# Nanobody substitutions at a strand and helix of a DUF3088 protein

The surface covered by the binder consists of a short β-strand, the acidic loops at either end of it, and one face of a neighboring helix. It belongs to a DUF3088 domain-containing protein from Bacteroidota, and the binder is a 125-residue nanobody. All structures and effects on binding described here are a model's predictions, plausible but never measured.

Target sequence: MMEKLFLLKPDFQDVNRDAETKYFCPPCALIEGVLSFYPKLRNELAITYVDFVRPRPAIIELIGEENQGCPVLVLEDGSFLNETDAIIQHLTENYKIGQAH

Starting nanobody: QVQLVESGGGVVQTGDSLMLSCTVSGHTSSVRNTGWFRQTPRKQREFVAAILSKTGITIYGNSVKGRFTVSRDNAKNMVYLRMNSLKPEDTAVYFCAVVVRKGYNILKPKEYSYWGQGTQVTVSS

Computed backbone of the complex, before any changes:
């Protein structure tokens, strides 16, 4: 079974900050950079891009309402990692890609 | 329902290696993950390493990656933590712990339902 990676779509608005500004998620962008360096990962991971606005149903159904933050990697046993460094380290150790320096 | 006993702690010098063991007994079929955490008196428990029961996937904390290795012997219901290139900063009480439920964050101590009593590791300069 493929592990599932959830990232925020870029160019989202956050009305609690500024209704006219578009944002991106820096931790998600870092992981997107790893995917850009190692495009084979796009065939080995089930990647879903979610909207900023909650609820995020695709995440909720796997790991619950309390764990909707992105980036998040859901493993096949239903466990998850939601810290960027831990996700990248997991990818470097379990997929054939380079190590983070 | 699950009992854990750590062993193998002790006093070593900087650069030494040490192997900790965790014996897991009781309802071991319910165990989804075995993790190692460590604690110093002034800090919260820090994630060290974990091994997932179903897949054997291993996860390491940033401070120990490349130096520590978690492994298991399913026939003996044992999980090991081999600690290489030890530093004074590794001085702590080391605990093994297990997760028995679905939908958990591997890194968070509060997800772990059963804990051992801990074993002291002291790394001298």
């Amino acid at each position: 079974m493929m592990e599932k990676l959830f990232l925020l779509k870029p160019d989202f608005q956050d009305v609690n900050r500024d209704a006219e500004t578009k944002y991106f998620c820096p931790p998600c962008a870092l992981i997107e950079g790893v995917l850009s360096f190692y495009p084979k990962l796009r065939n080995e991971l089930a990647i879903t891009y979610v909207d900023f606005v909650r609820p995020r149903p695709a995440i909720i159904e796997l790991i619950g309402e309390e764990n909707q933050g992105c980036p998040v990697l859901v493993l096949e046993d239903g466990s998850f990692l939601n810290e960027t460094d831990a996700i990248i380290q997991h990818l470097t150790e379990n997929y054939k890609i380079g190590q983070a320096h | 329902q699950v009992q854990l006993v750590e062993s193998g702690g002790g006093v070593v010098q900087t650069g030494d290696s040490l192997m900790l063991s965790c014996t897991v007994s009781g309802h071991t079929s319910s165990v989804r993950n075995t993790g190692w955490f460590r604690q110093t008196p002034r800090k919260q428990r820090e994630f060290v390493a974990a091994i997932l029961s179903k897949t054997g996937i291993t996860i390491y904390g940033n401070s120990v990656k490349g130096r520590f290795t978690v492994s298991r012997d399913n026939a003996k219901n044992m999980v090991y933590l081999r600690m290489n290139s030890l530093k004074p900063e590794d001085t702590a009480v080391y605990f093994c712990a297990v997760v028995v439920r679905k939908g958990y964050n591997i890194l968070k101590p509060k997800e772990y339902s059963y804990w051992g009593q801990g074993t002291q590791v002291t790394v001298s300069s």

Numbering is sequential along each chain and follows no antibody scheme. In the starting design, the nanobody's CDR3 loop runs along the target strand around Phe80, CDR2 meets the target's Glu76, Asp77 and His90, and framework residues reach Asp85 and Gln89 on the target helix. All substitutions are in the binder. Each variant is built on and compared with the baseline, the best design up to that point.

## The target strand and the Asp77 loop

The predicted interaction between the target and the Y104G/N105Y variant suffers greatly. In the baseline, CDR3 Tyr104 hydrogen-bonds to the target's Asp77, rests against Ser79 and pairs its backbone with Phe80. Binder Asn105 lies on Phe80 and hydrogen-bonds to the target's Asn82. The variant has no reliable docked structure. Losing a ring and a small polar amide could each contribute, and the baseline stands.

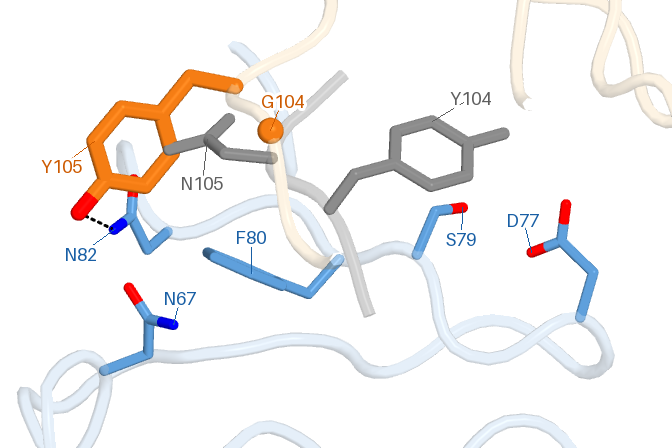
Y104G and N105Y near target Asp77, Ser79, Phe80 and Asn82, with old side chains in gray, new ones in orange and target residues in blue. Dashes in these pictures mark polar contacts in a single prediction; a bond that most other predictions lack is treated as absent in the text.

Following L52R, the binder is expected to bind much less tightly. Leu52 in CDR2 sits against the target's Asp77, so arginine might seem a natural charge partner. The model instead finds no dependable placement for the binder, suggesting that the fit of this side chain matters more than an opposite charge.

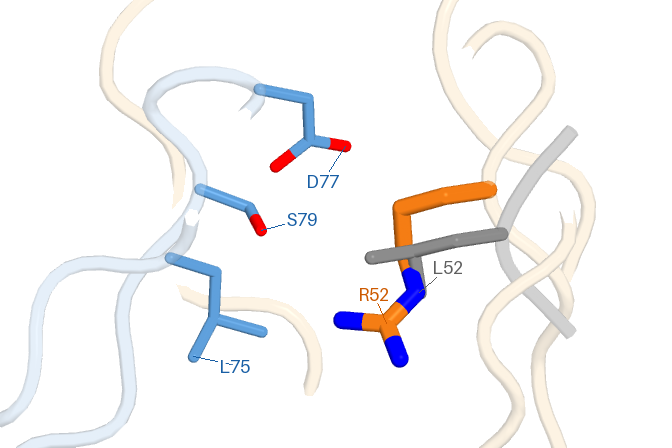
L52R near target Leu75, Asp77 and Ser79.

In the computational screen, G103N with N105Y is predicted to weaken binding sharply. CDR3 Gly103 only grazes the target's Gly78 and Phe80, while binder Asn105 supplies the hydrogen bond to Asn82. With both enlarged, the binding mode becomes uncertain. N105Y is common to two discarded variants, although neither isolates it.

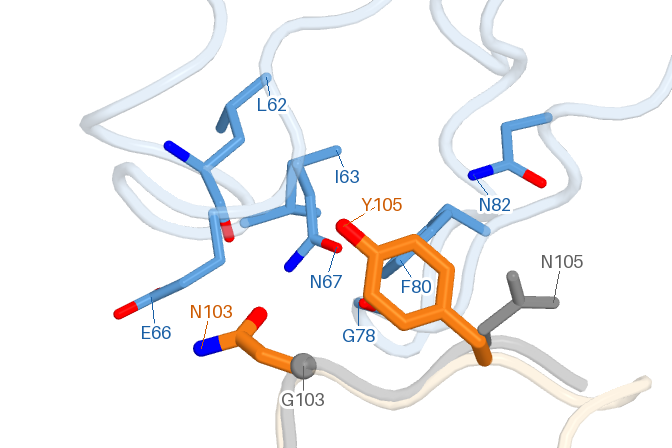
G103N and N105Y, superposed on the baseline pose, near target Leu62, Ile63, Gly78, Phe80 and Asn82.

Y104L renders the binder far less potent at binding the target in the model. Leucine retains hydrophobic character but lacks the flat ring and hydroxyl that tyrosine presents to the target's Ser79 and Asp77. No convincing complex emerges, so hydrophobicity alone seems insufficient here.

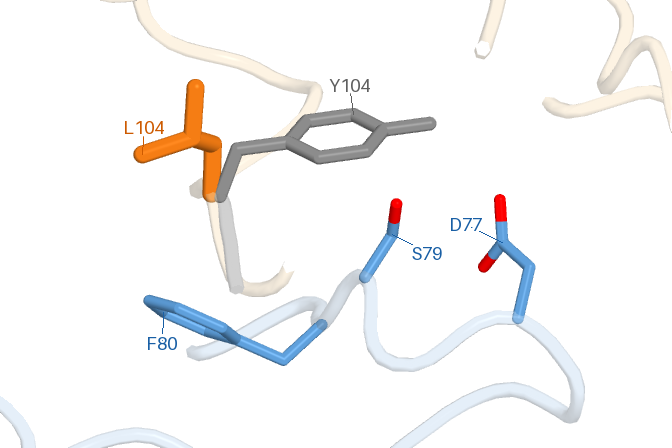
Y104L near target Asp77, Ser79 and Phe80.

Taken together, T58Y and I106V appear to disfavor predicted binding. CDR2 Thr58 lightly brushes the target helix at Glu93 and Asn94. CDR3 Ile106 lies against the target's Ser79 and Leu81 and makes a second backbone pairing with Phe80. The variant cannot be placed with confidence, which may reflect added bulk by the helix, reduced packing on the strand, or both.

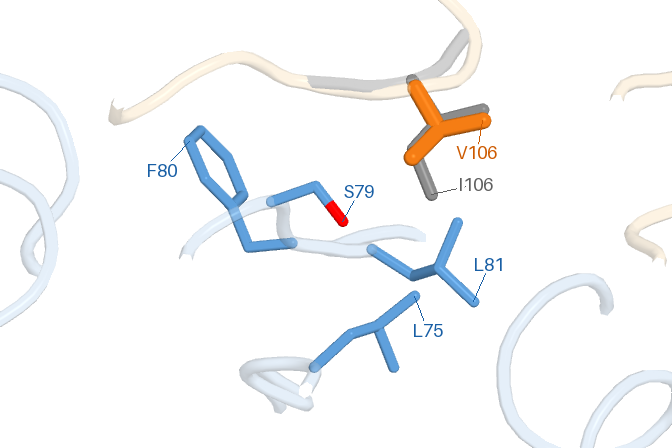
I106V near target Leu75, Ser79, Phe80 and Leu81.

The modelled interaction between the target and the Y104G/L107S variant suffers. The binder gives up the Tyr104 ring together with the CDR3 leucine that covers the target's Leu81 and Glu83, and its position on the target is unresolved. Glycine and serine probably offer too little surface to replace them. The starting design remains the baseline.

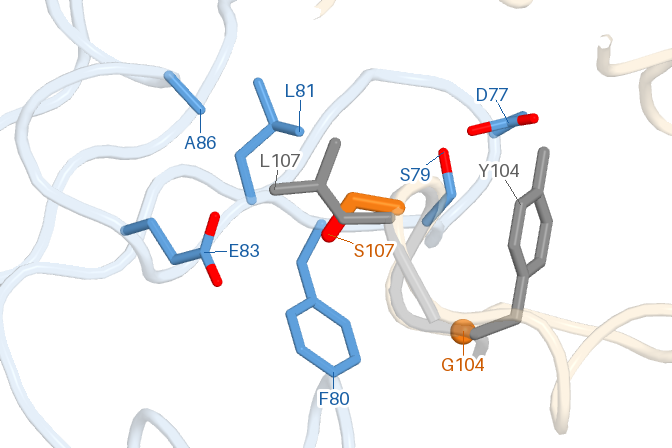
Y104G and L107S near target Asp77, Ser79, Phe80, Leu81, Glu83 and Ala86.

## CDR3 and CDR2 between the strand and the helices

Following G103A, the binder is expected to bind more tightly. Where glycine skims the target's Gly78 and Phe80, alanine makes light contact with Gly78 and with Leu62 and Ile63 on a second target helix. Binder Ile59 also settles against the target's Leu81 and His90. The methyl group may suit this nonpolar patch while restricting the loop's flexibility. G103A joins the baseline.

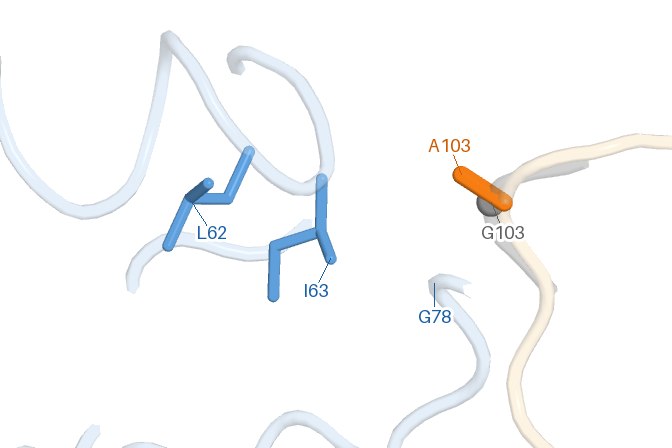
G103A near target Leu62, Ile63 and Gly78.

In the screen, I59M with Y104W is predicted to strengthen binding greatly. CDR2 Met59 keeps the isoleucine's contacts with target Leu81 and His90 and extends to Ala86 and Gln89. Binder Trp104 gives up the tyrosine's hydrogen bond to Asp77 but lies across Asp77, Gly78 and Ser79, adding a backbone pairing with Gly78 to that with Phe80. Elsewhere, binder Asn62 recovers its original hydrogen bond to target Asp85, and binder Leu52 eases away from Asp77.

A flexible methionine plausibly fills the space between strand and helix, while the broader ring covers more of the strand's edge. Their contributions cannot be separated, and both are carried forward.

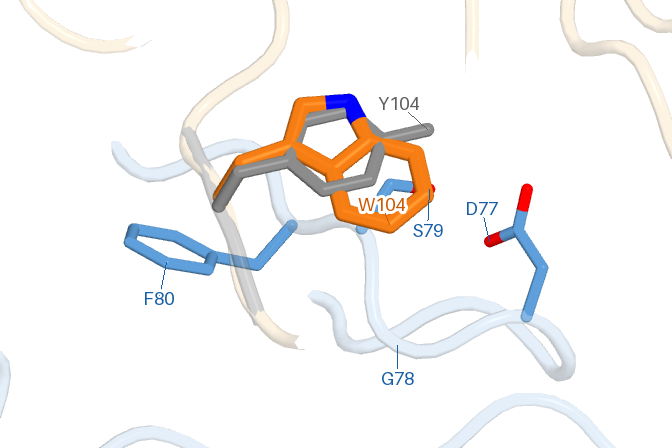
Y104W near target Asp77, Gly78, Ser79 and Phe80.

## The loops flanking the strand

The combination of L52T and L107I renders the binder much less potent in the prediction. Binder Leu52 now has only slight contact with target Leu75, Asp77 and Ser79, whereas Leu107 still covers Leu81 and Glu83. Both replacements branch close to the backbone, which may fit poorly where leucine sits. The model does not settle on a bound arrangement.

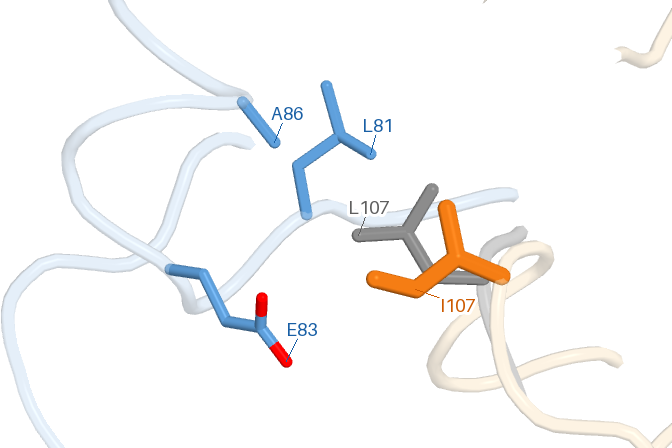
L107I, superposed on the baseline pose, near target Leu81, Glu83 and Ala86.

Taken on its own, T55K appears to disfavor binding strongly in the model. CDR2 Thr55 rests on the target's Glu76, but lysine makes no persistent target contact despite its complementary charge. Binder Ile57 also loses His90, and the bond from binder Asn62 to Asp85 disappears. A compact side chain may seat this loop better than a long, mobile one.

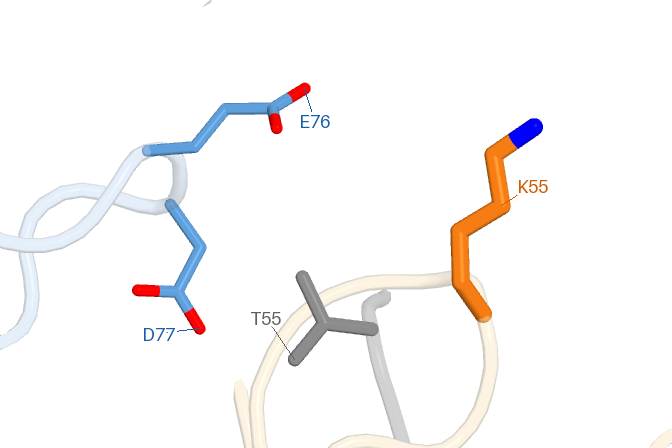
T55K near target Glu76 and Asp77.

The computed interaction between the target and the K54S/L107A variant suffers severely. CDR2 Lys54 lies against the target's Asp77, and binder Leu107 against Leu81 and Glu83. Shortening both presumably removes support at each end of the strand, and no trustworthy complex results.

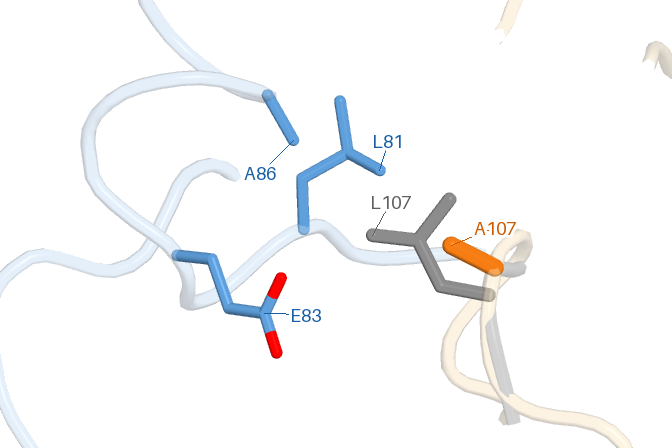
L107A near target Leu81, Glu83 and Ala86.

Following K102R and L107F, the binder is predicted to bind far less tightly. CDR3 Lys102 is at the fringe of the target's Asp77 and Gly78, and arginine preserves its charge. Phenylalanine puts a rigid ring in the place of the leucine beside target Leu81. Docking is again uncertain. Crowding is possible, but neither substitution can be singled out.

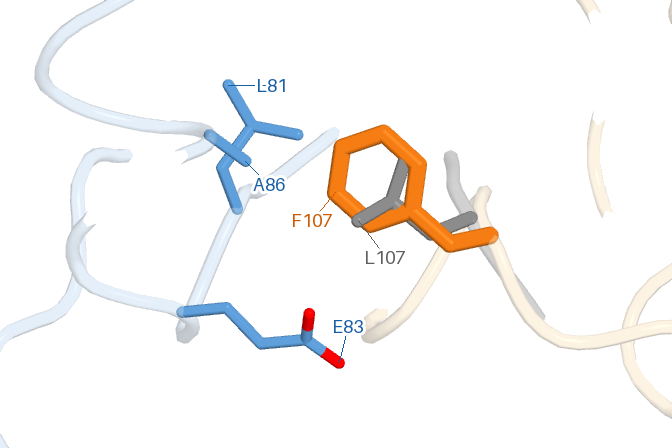
L107F, superposed on the baseline pose, near target Leu81, Glu83 and Ala86.

## The center of the strand and its surroundings

In the screen, K102N with I106N is predicted to weaken binding substantially. The first removes a positive charge near the target's Asp77, and the second puts a polar amide where isoleucine meets Ser79 and Leu81. The variant lacks a well-defined binding mode, consistent with a need for nonpolar packing at binder position 106.

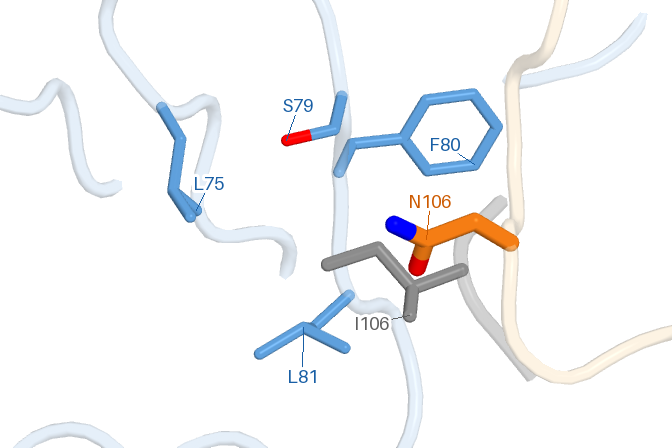
I106N, superposed on the baseline pose, near target Leu75, Ser79, Phe80 and Leu81.

L52I renders the binder considerably less potent in the model. Only the branching of the side chain changes, yet the complex can no longer be predicted reliably. Leucine's faint contacts with target Leu75, Asp77 and Ser79 do not explain so large an effect. Given the arginine and threonine variants, leucine may help maintain the shape of the binder's own loops.

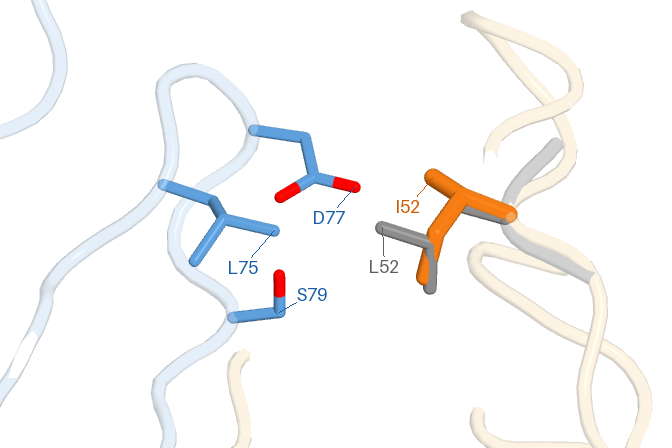
L52I, superposed on the baseline pose, near target Leu75, Asp77 and Ser79.

As a pair, N105T and I106L appear highly unfavorable for predicted binding. Threonine lacks the amide that reaches the target's Asn82, and leucine reshapes the surface facing Ser79 and Leu81. No secure placement is found, perhaps because both changes fall in the segment that pairs with target Phe80.

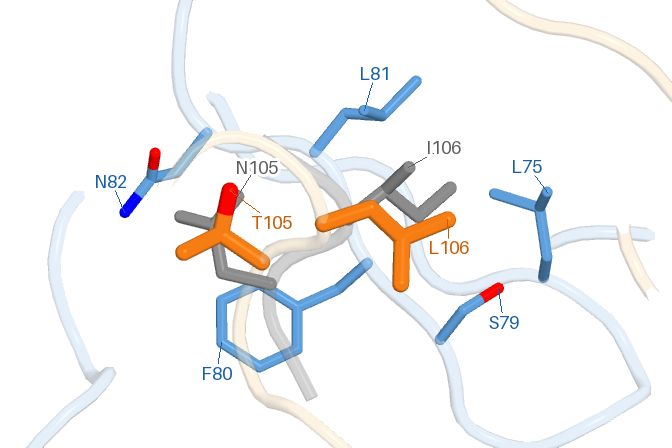
N105T and I106L, superposed on the baseline pose, near target Leu75, Ser79, Phe80, Leu81 and Asn82.

The predicted interaction between the target and the R32A/E111D variant benefits. Neither CDR1 Arg32 nor CDR3 Glu111 has a lasting target contact. Ala32 has none either, and Asp111 only brushes the target's Phe80. Binder Leu107 shifts from Leu81 to Ala86, and binder Ile57 loses Leu75. These contacts do not account for the gain, which may arise indirectly through loop positioning. Both substitutions enter the baseline.

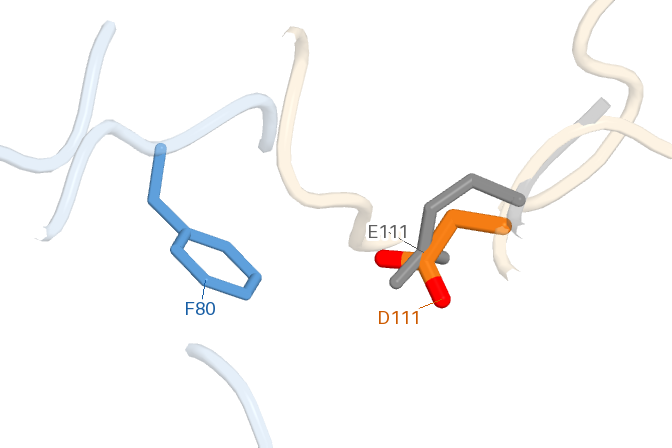
E111D near target Phe80.

Following T55D and I106L, the binder is expected to bind much less tightly. Binder Asp55 places a negative charge beside the target's Glu76, probably causing repulsion. Binder Leu106 keeps Ser79 and the backbone pairing with Phe80 but loses Leu81. The binder's Lys54 moves from Asp77 to Glu76, its Leu107 returns from Ala86 to Leu81, and its Asn62 releases Asp85. Either substitution could drive the decline, and neither is kept.

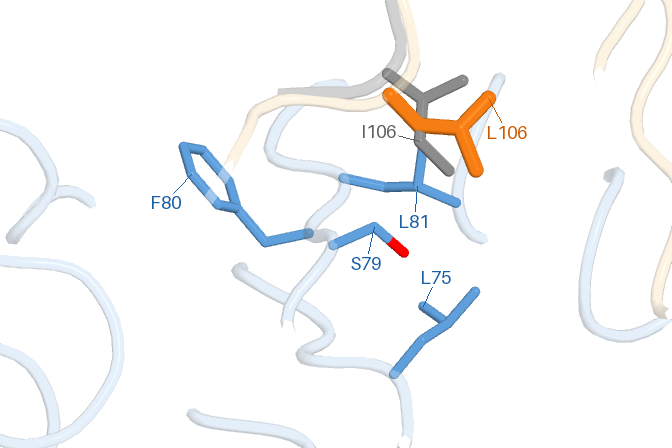
I106L near target Leu75, Ser79, Phe80 and Leu81.

## The complete interface

The best design carries R32A, I59M, G103A, Y104W and E111D. It is predicted to bind far better than the starting nanobody, and its interface is modelled with confidence.

Final nanobody: QVQLVESGGGVVQTGDSLMLSCTVSGHTSSVANTGWFRQTPRKQREFVAAILSKTGITMYGNSVKGRFTVSRDNAKNMVYLRMNSLKPEDTAVYFCAVVVRKAWNILKPKDYSYWGQGTQVTVSS

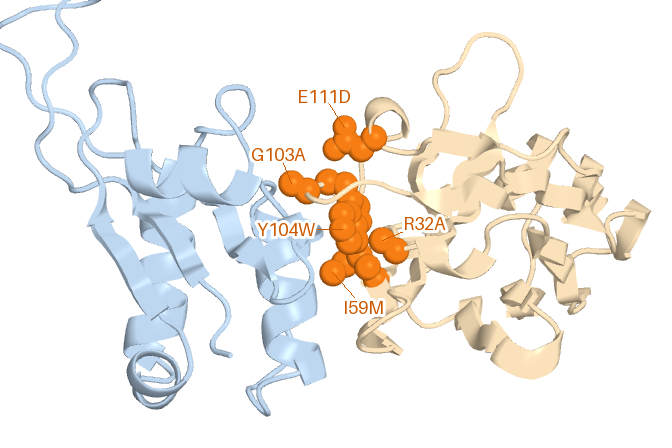
The final complex, with the target in pale blue, the binder in pale orange and side chains that differ from the start as orange spheres.

The predictions favor a CDR3 that pairs its backbone with the target's Gly78 and Phe80. Along this segment, they favor a small alanine at binder position 103 against Ile63, a broad aromatic ring at 104, asparagine at 105 to bond with Asn82, and isoleucine at 106 against Leu81. Binder Leu107 then meets Ala86, and Lys108 forms a salt bridge with Glu83.

On the main target helix, the favored design uses a long, flexible nonpolar residue, binder Met59, to span from Leu81 to Ala86, Gln89 and His90, with binder Ile57 also on His90. The framework adds polar anchors, from Asn62 to target Asp85, from the Tyr60 backbone to Gln89, and from Lys65 to Glu93. At the acidic Glu76–Asp77 loop, the predictions favor retaining the binder's Leu52, Lys54 and compact, neutral Thr55.

They argue against a small or aliphatic residue at binder position 104, a negative charge beside target Glu76, and introducing positive residues at 52 or 55 merely to match the target's charge. Even conservative changes at 52 and 105–107 warrant caution, although the evidence for 105–107 comes entirely from paired substitutions.